Interviewer: The target is the ferredoxin subunit of the benzene 1,2-dioxygenase system, from the Terrabacteria group: MIEHPVKVAELSELEPGAAVVIPPEVSGHSGPIALFNTDGGFRAVEDLCTHLGASLAKSRVEGNEVDCWLHHGRFCLDTGKATKYPAREQLATFPVEVRGTAVWLLP

The starting antibody Fv, numbered sequentially along each chain, is: VH: QVQLVQSGAEVKKPGASVKVSCKAFGYTFTDASIHWVRQAPGQGLEWVGWILAFDGDPNYAQKFQGRVTMTRDTSISTAYMELSRLRSDDTAVYYCARNELGKQGFDIWGQGTMVTVSS VL: DIQMTQSPSSVSASVGDRVTIACRASESIYKALNWYQQRPGKAPQLLIYAASNLASGVPSRFSGSGSGTDFTLTINSLQPEDFATYYCQQIFDSPITFGGGTKLEIK

Predicted structure:
Amino acid sequence: MIEHPVKVAELSELEPGAAVVIPPEVSGHSGPIALFNTDGGFRAVEDLCTHLGASLAKSRVEGNEVDCWLHHGRFCLDTGKATKYPAREQLATFPVEVRGTAVWLLP
Amino acid sequence: QVQLVQSGAEVKKPGASVKVSCKAFGYTFTDASIHWVRQAPGQGLEWVGWILAFDGDPNYAQKFQGRVTMTRDTSISTAYMELSRLRSDDTAVYYCARNELGKQGFDIWGQGTMVTVSS
Amino acid sequence: DIQMTQSPSSVSASVGDRVTIACRASESIYKALNWYQQRPGKAPQLLIYAASNLASGVPSRFSGSGSGTDFTLTINSLQPEDFATYYCQQIFDSPITFGGGTKLEIK
Repeated sequence: MIEHPVKVAELSELEPGAAVVIPPEVSGHSGPIALFNTDGGFRAVEDLCTHLGASLAKSRVEGNEVDCWLHHGRFCLDTGKATKYPAREQLATFPVEVRGTAVWLLP
Repeated sequence: QVQLVQSGAEVKKPGASVKVSCKAFGYTFTDASIHWVRQAPGQGLEWVGWILAFDGDPNYAQKFQGRVTMTRDTSISTAYMELSRLRSDDTAVYYCARNELGKQGFDIWGQGTMVTVSS
Repeated sequence: DIQMTQSPSSVSASVGDRVTIACRASESIYKALNWYQQRPGKAPQLLIYAASNLASGVPSRFSGSGSGTDFTLTINSLQPEDFATYYCQQIFDSPITFGGGTKLEIK
């Protein structure tokens, strides 16, 4: 469970279109979190493709959606909603803010 | 009874191609992906790639990119793997395996197809 | 590529023994780890998925544990049909990779 704001990246370390995995020991969440630098800003969702174990941070991003490398299902990064079969379940999303030169994950 | 049944053994010369078939029984073919895994004699397991049966969209291990083609025919519930420009180190048993969408693991495997590449 | 290292490469044991097989990933794969059993001359069969969940029809003497980089398959009270080769598999990042196998032989 994320109980406090936590710094998860420097702006200089995460180029537009790139993603990084935030470990549970950093975030306090029970699983890994994928942090994406999208055209619409930073977005954070659960990293594991809904019960499948494949990393979404390792997957292709087009616009505001991520395409799972193992199943080709897609999820909206703003809402976590599944947007293309075979994705069906919604991902948890996590609020993020830019503070100074860094990206922070919020409770 | 859920099963995957593969085509028979092949003997090929270097430079040839081989196409292995994998026919699905007992489940809705389009509800799963088919992975291909090979095993050289006395060796471990090596992933080749997979295909989504629903739309025929494949994904190949980088090592095989450019030499492997995976296809399927939903009308006969059959997946295919074609490997071109064969060389002796492609000698292996080739397995197809089902991964149900939304689940982890390859829960059903074909019996394997031995492909032997020799001069 | 994520390297999966199994140990030991082989083990001799008697019917009724307890055996533990280790699998280590070269980077965290969280719980994206499956175990397979392969009897001589046969295709592999799924034993454990998501590190610790028994596949359908698998006897309760099999168990899996671990997360991150270190995983264990345990077989309690070995039966004659358990003499086989065991493989771990990660599905966190492409390409999917397997461990080198652990051959379990009758003593």

Designer: All structures and binding changes here are computed rather than measured, reflecting how a model judges each variant's predicted interface.

Interviewer: VH Gly102, in CDR-H3, only grazes target Thr50, His51 and Leu52. Does G102D improve binding?

Designer: Yes, the prediction improves, and this becomes the best design so far. Asp102 merely brushes target His51 and Leu52. Elsewhere, VH Asp57 gains a salt bridge to target Lys84, and the VH Pro58 backbone hydrogen-bonds to target His72, so the benefit may be indirect.

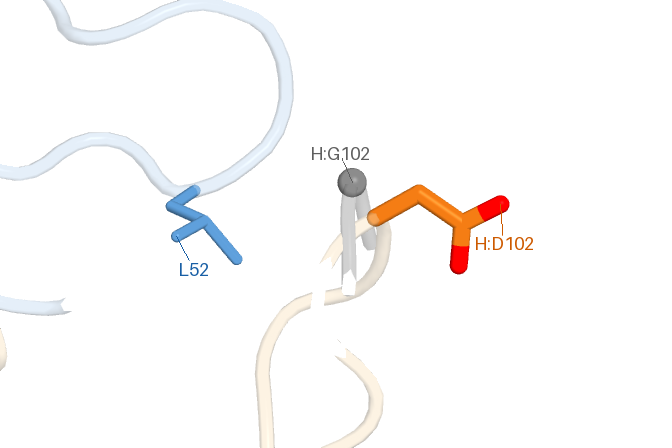
VH G102D near target Leu52, with the old side chain gray, the new one orange and target residues blue. Here and below, any dashes link polar atoms that lie close in one sampled model; the description keeps to bonds found in a majority of the models.

Interviewer: VH Gln104, in the same loop, rests against target Leu52. Is the Q104L candidate worse at binding than the best design so far?

Designer: Yes, it is predicted to be far worse. The model cannot place it reliably, so there are no new contacts to interpret. A hydrophobic side chain apparently isn't enough, even beside a leucine.

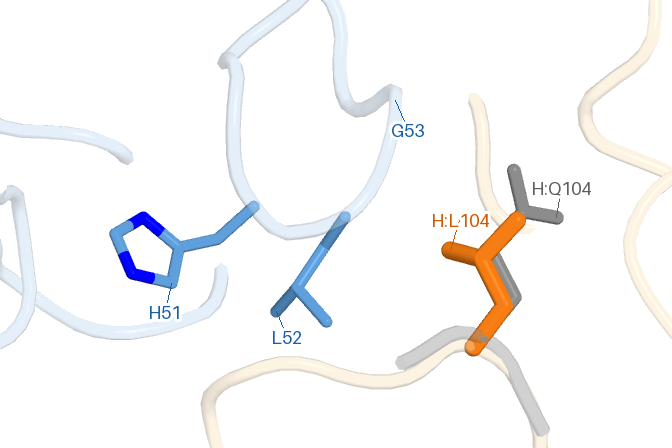
VH Q104L with target His51, Leu52 and Gly53.

Interviewer: VH Asp57, in CDR-H2, lies against target His72 and pairs with Lys84. Tell me if D57L compromises binding.

Designer: No, predicted binding is intact. Leucine gives up the salt bridge and hardly reaches target His72, and the VH Pro58 hydrogen bond disappears, suggesting those contacts are dispensable. With no gain, Asp57 stays.

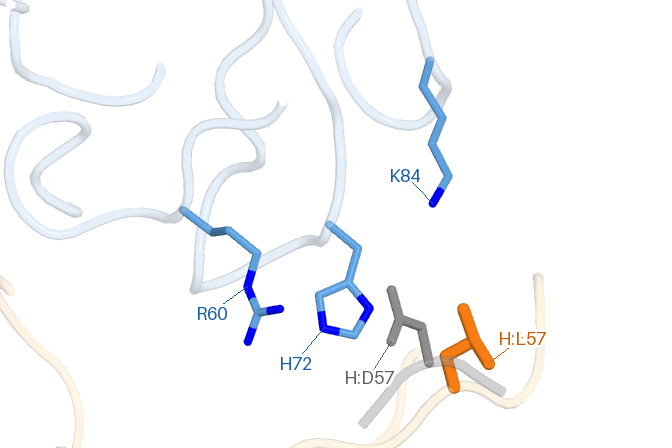
VH D57L with target Arg60, His72 and Lys84.

Interviewer: VL Ser94, in CDR-L3, sits against target Trp69. Suppose someone swaps in S94W. Would that be an upgrade?

Designer: No, more of a wash in the model, so serine stays. Tryptophan also meets target Trp69. VH Leu52 gains contact with target His72 while VL Phe92 loses its backbone hydrogen bond to Trp69, changes that may offset each other.

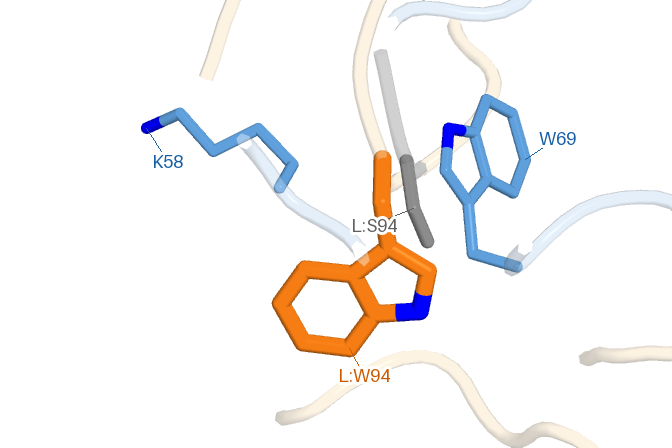
VL S94W with target Lys58 and Trp69.

Interviewer: Back at VH Gln104, which contacts target Leu52, does Q104H improve binding?

Designer: No, it makes predicted binding worse. Histidine keeps that contact, but VH Leu52 leaves target Pro86 and VH Pro58 loses its bond to target His72. The ring may shift how VH sits.

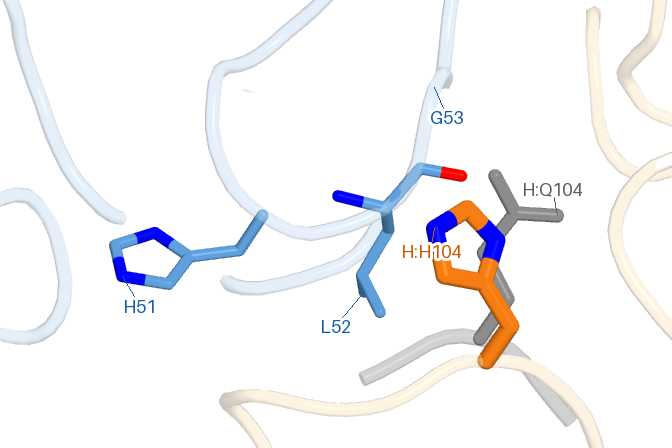
VH Q104H with target His51, Leu52 and Gly53.

Interviewer: VH Asp102 just skims target His51 and Leu52. Is the D102Y candidate a weaker binder than the best design so far?

Designer: No, they're predicted to be comparable, and aspartate stays. Tyrosine lies against target Pro86 and Arg88 and hydrogen-bonds to the Pro86 backbone. Those contacts may only make up for the lost charge.

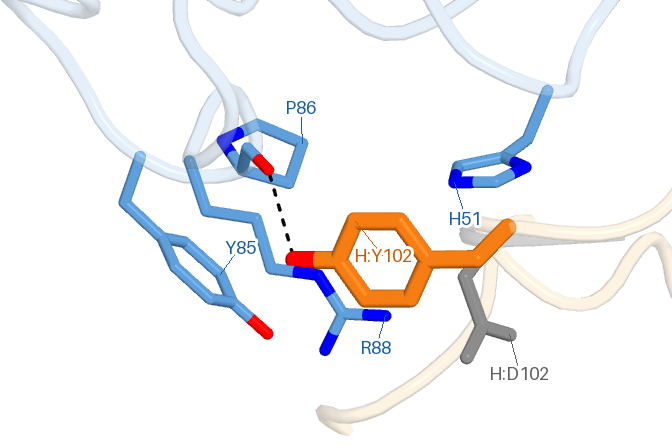
VH D102Y with target His51, Tyr85, Pro86 and Arg88.

Interviewer: Tell me if VH Q104W, replacing the glutamine against target Leu52, compromises binding.

Designer: Yes, severely in the prediction, which yields no dependable bound arrangement. Since leucine and histidine also lose ground, I infer that this spot suits glutamine's combination of a slender, flexible chain and a polar tip.

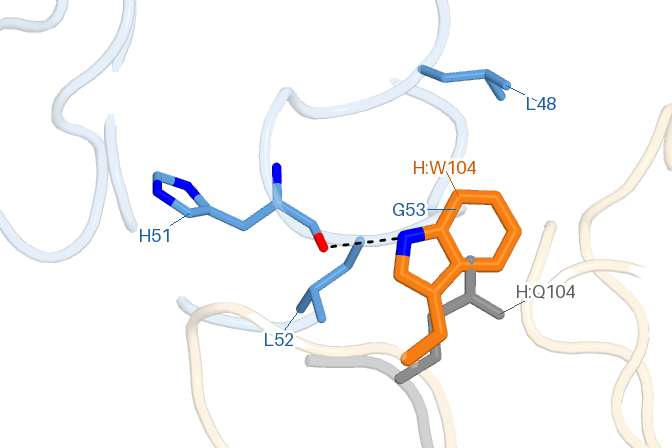
VH Q104W with target Leu48, His51, Leu52 and Gly53.

Interviewer: VH Phe54, in CDR-H2, leans on target Tyr85. Would swapping in F54N be an upgrade?

Designer: No, a large predicted downgrade, with the binder's placement uncertain. A small polar amide probably cannot replace the packing between aromatic rings.

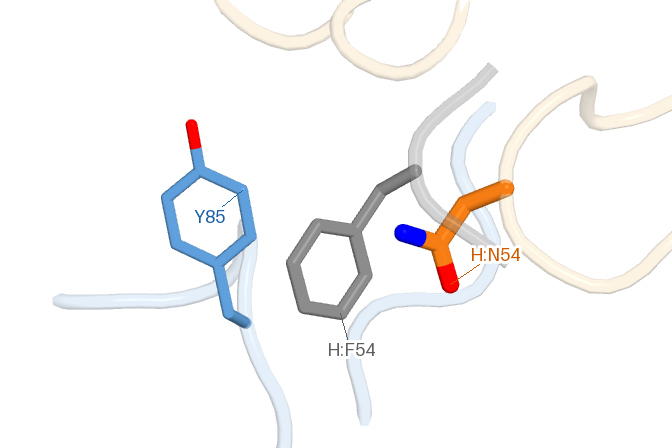
VH F54N with target Tyr85.

Interviewer: Returning to VL Ser94, against target Trp69, does S94V improve binding?

Designer: No, it makes modelled binding far worse, and no trustworthy complex emerges. Size alone can't explain that, because tryptophan is tolerated. Valine's branching next to the backbone might disturb the loop.

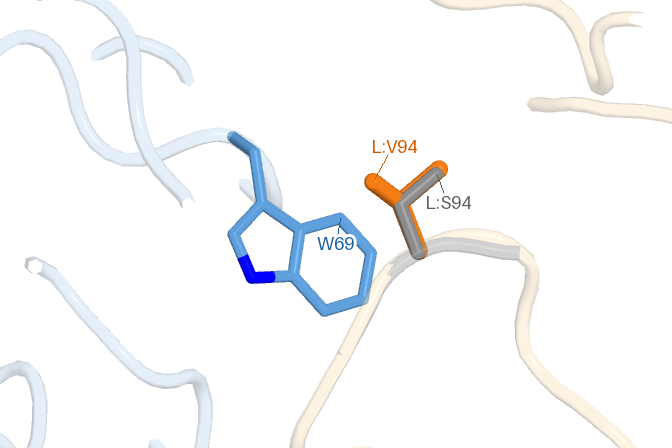
VL S94V with target Trp69.

Interviewer: VH D102N removes the charge from the aspartate that brushes target His51 and Leu52. Is that candidate worse at binding?

Designer: Yes, worse by prediction. Asparagine lightly touches target His51 and Arg88, and the VH Pro58 bond to target His72 goes. Its shape resembles aspartate's, which suggests that the charge helps.

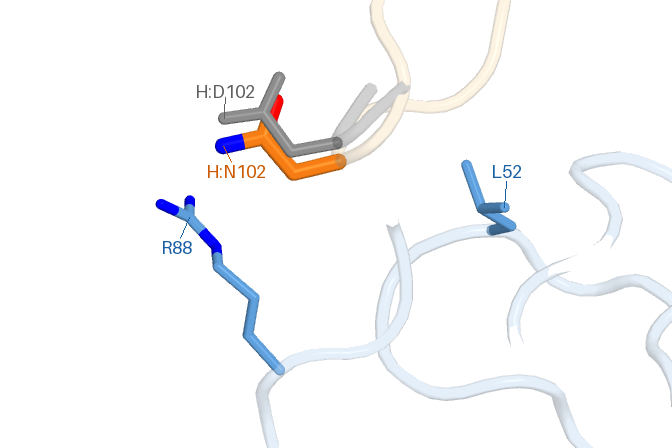
VH D102N with target Leu52 and Arg88.

Interviewer: VL Asp93, in CDR-L3, lies against target Lys58 and forms a salt bridge with it. Tell me if D93K compromises binding.

Designer: Yes, predicted binding is badly compromised, and the model cannot settle on a placement. The likely cause is that an attraction becomes a repulsion between lysines.

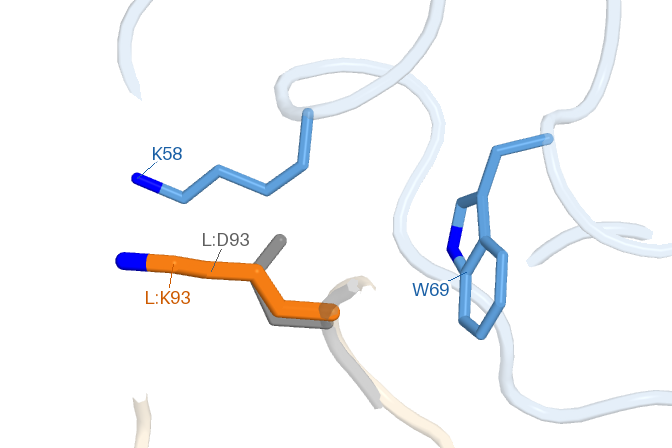
VL D93K with target Lys58 and Trp69.

Interviewer: Next door, VL Phe92 nestles against target Leu48 and Ser55, and its backbone hydrogen-bonds to Ser55 and Trp69. Suppose someone swaps in F92Y. Is that an upgrade?

Designer: Yes, a large predicted upgrade, and it joins VH G102D in the best design so far. Tyrosine keeps those contacts and adds a hydrogen bond to target Asp47, while VH Asp102 gains a salt bridge to target Arg88. The hydroxyl probably supplies a donor for Asp47 without sacrificing the ring's fit.

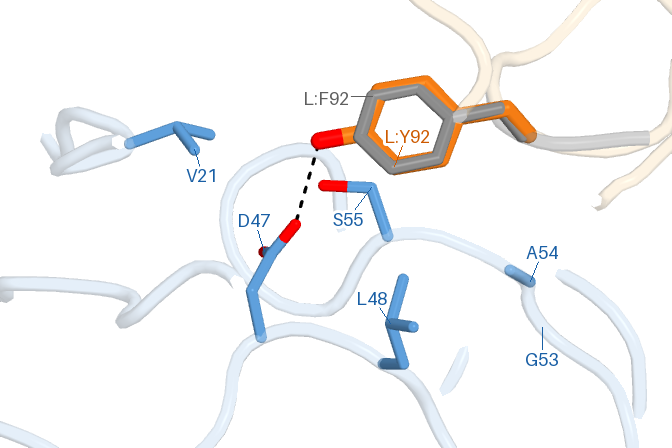
VL F92Y with target Val21, Asp47, Leu48, Gly53, Ala54 and Ser55.

Interviewer: VH Pro58, in CDR-H2, now has only marginal contact with target His72. Does P58T improve binding?

Designer: No, it's roughly neutral in the model, so proline stays. Threonine is just as peripheral. VH Trp50 gains a hydrogen bond to the target Leu70 backbone, and VL Glu27 pairs with target Lys58. Perhaps balancing that, VH Asp55 loses a salt bridge to target Lys84, and VL Ile91 eases off target Leu70.

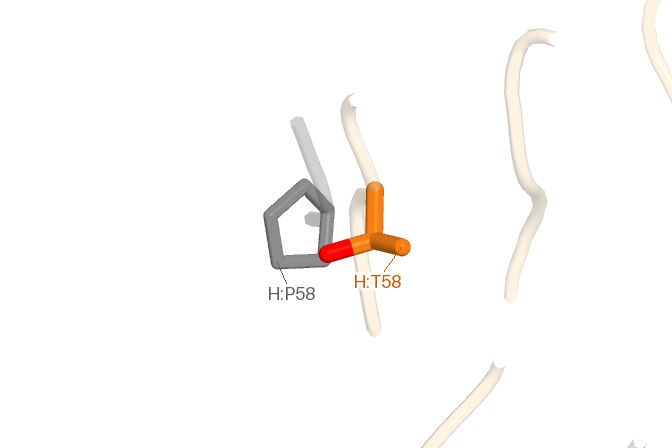
VH P58T, with no target residue close enough to draw.

Interviewer: VH Asp102 now pairs with target Arg88. Is the D102S candidate worse at binding than the best design so far?

Designer: Yes, it's predicted to be worse. Serine only grazes target His51. It offers neither aspartate's charge nor tyrosine's packing, which may explain the drop.

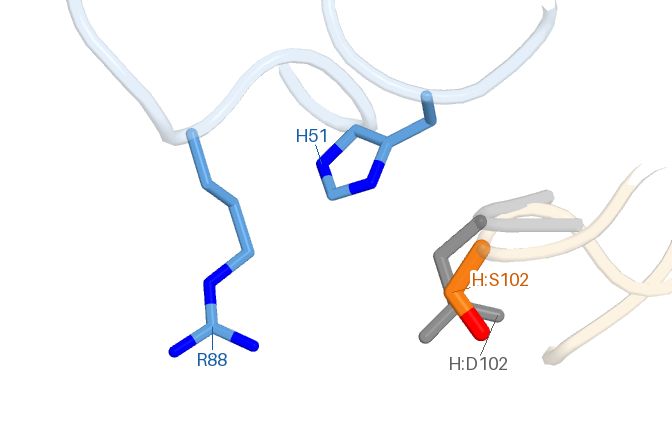
VH D102S with target His51 and Arg88.

Interviewer: VL Ala32, in CDR-L1, scarcely reaches target Gly53. Tell me if A32S compromises binding.

Designer: It doesn't; it strengthens predicted binding and is carried forward. Serine fits against Gly53 and hydrogen-bonds to its backbone, which a glycine probably leaves accessible to a small hydroxyl.

Elsewhere, VH Asp57 hydrogen-bonds to target His72, VL Glu27 pairs with target Lys58, and VL Tyr30 meets target Val21. VH Trp50 and Gln104 lose hydrogen bonds to the target backbone at Trp69 and Leu52, respectively, and the VH Asp55 salt bridge goes. The gain may therefore not be purely local.

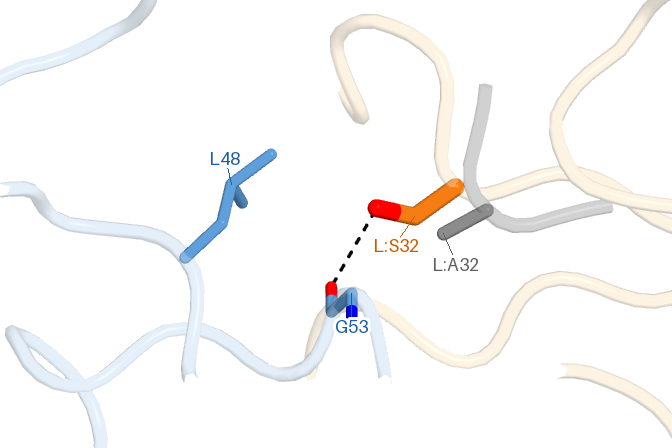
VL A32S with target Leu48 and Gly53.

Interviewer: VH Glu100, in CDR-H3, makes glancing contact with target Leu52. Would E100L be an upgrade?

Designer: No, the prediction is a wash, and glutamate stays. Leucine remains on the fringe, likely too distant to add useful packing, and VH Leu101 loses contact with target Tyr85.

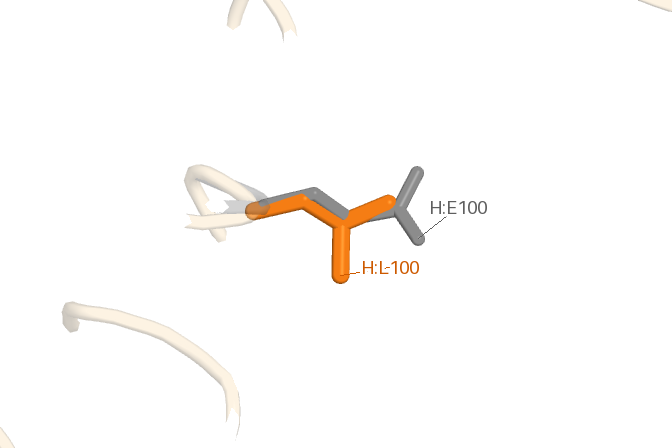
VH E100L, with no target residue near enough to show.

Interviewer: VL Ile91, in CDR-L3, loosely borders target Leu52, Gly53, Ala54, Trp69 and Leu70. Does I91T improve binding?

Designer: No, it's predicted to be roughly neutral, so isoleucine stays. Threonine borders the same residues just as loosely, suggesting that neither side chain contributes much. VH Trp50 and Asn59 gain hydrogen bonds to the target Trp69 backbone, while VH Asp57 loses its bond to target His72.

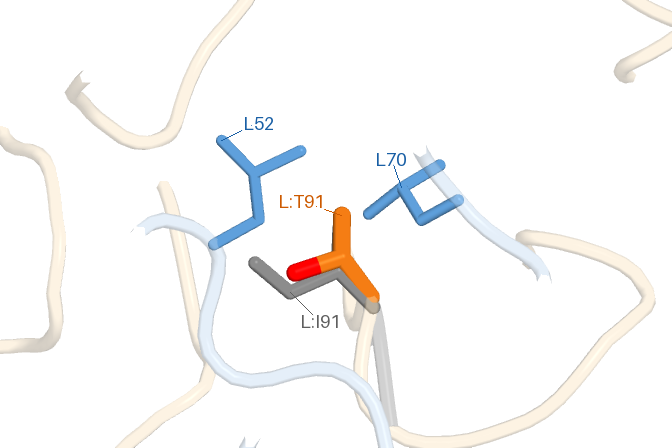
VL I91T with target Leu52 and Leu70.

Interviewer: VL Glu27, in CDR-L1, forms a salt bridge with target Lys58. Is the E27R candidate worse at binding?

Designer: Yes, worse in the model. Arginine finds no stable target contact, plausibly because Lys58 repels it. VL Tyr92 also loses its backbone hydrogen bond to target Trp69, although VH Trp50 and Asn59 gain bonds to that residue's backbone.

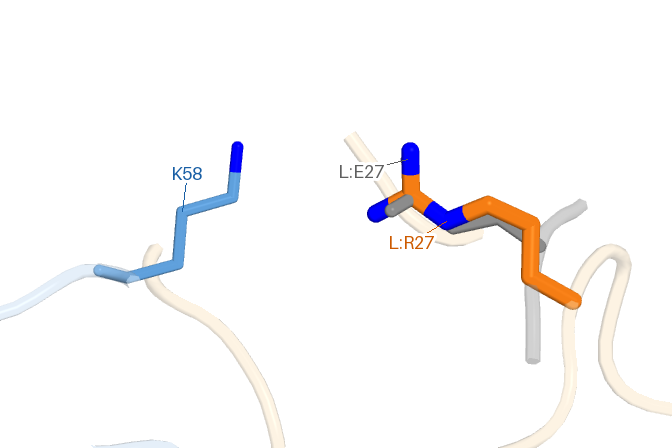
VL E27R with target Lys58.

Interviewer: Which candidate ranks best overall?

Designer: The one combining VH G102D with VL A32S/F92Y. Its interface is confidently modelled, and its predicted binding is far better than the starting design's. Its sequence is: VH: QVQLVQSGAEVKKPGASVKVSCKAFGYTFTDASIHWVRQAPGQGLEWVGWILAFDGDPNYAQKFQGRVTMTRDTSISTAYMELSRLRSDDTAVYYCARNELDKQGFDIWGQGTMVTVSS VL: DIQMTQSPSSVSASVGDRVTIACRASESIYKSLNWYQQRPGKAPQLLIYAASNLASGVPSRFSGSGSGTDFTLTINSLQPEDFATYYCQQIYDSPITFGGGTKLEIK

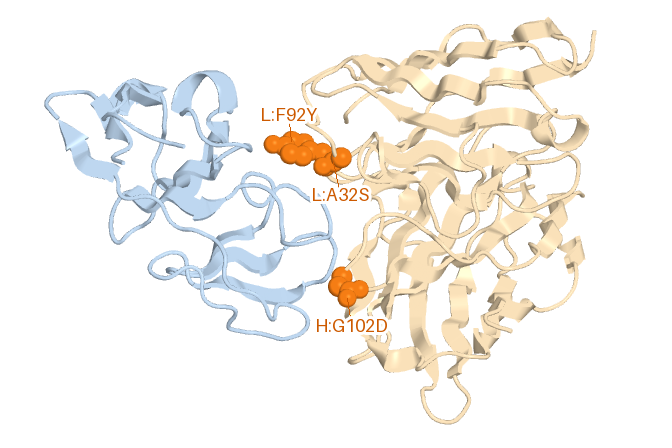
The whole final complex, with the target pale blue, the binder pale orange and the side chains that differ from the start as orange spheres.

Interviewer: What does this target want from a binder?

Designer: On VL, the predictions favor hydroxyls added with little change of shape: Tyr92 reaching target Asp47 while lying against Leu48 and Ser55, and Ser32 bonding to the target Gly53 backbone. They also favor acidic side chains at VL 27 and 93, facing target Lys58.

On VH, they favor aromatic Phe54 against target Tyr85, Gln104 against target Leu52, and Asp102 near target Arg88, with tyrosine comparable there in the one background tried. VH Trp50, Leu52 and Leu101 and VL Tyr30 and Ile96 provide further modelled packing, though no replacement tests them.

The predictions argue against positive charges facing target Lys58, valine at VL 94, asparagine at VH 54, small uncharged residues at VH 102, and leucine, histidine or tryptophan at VH 104.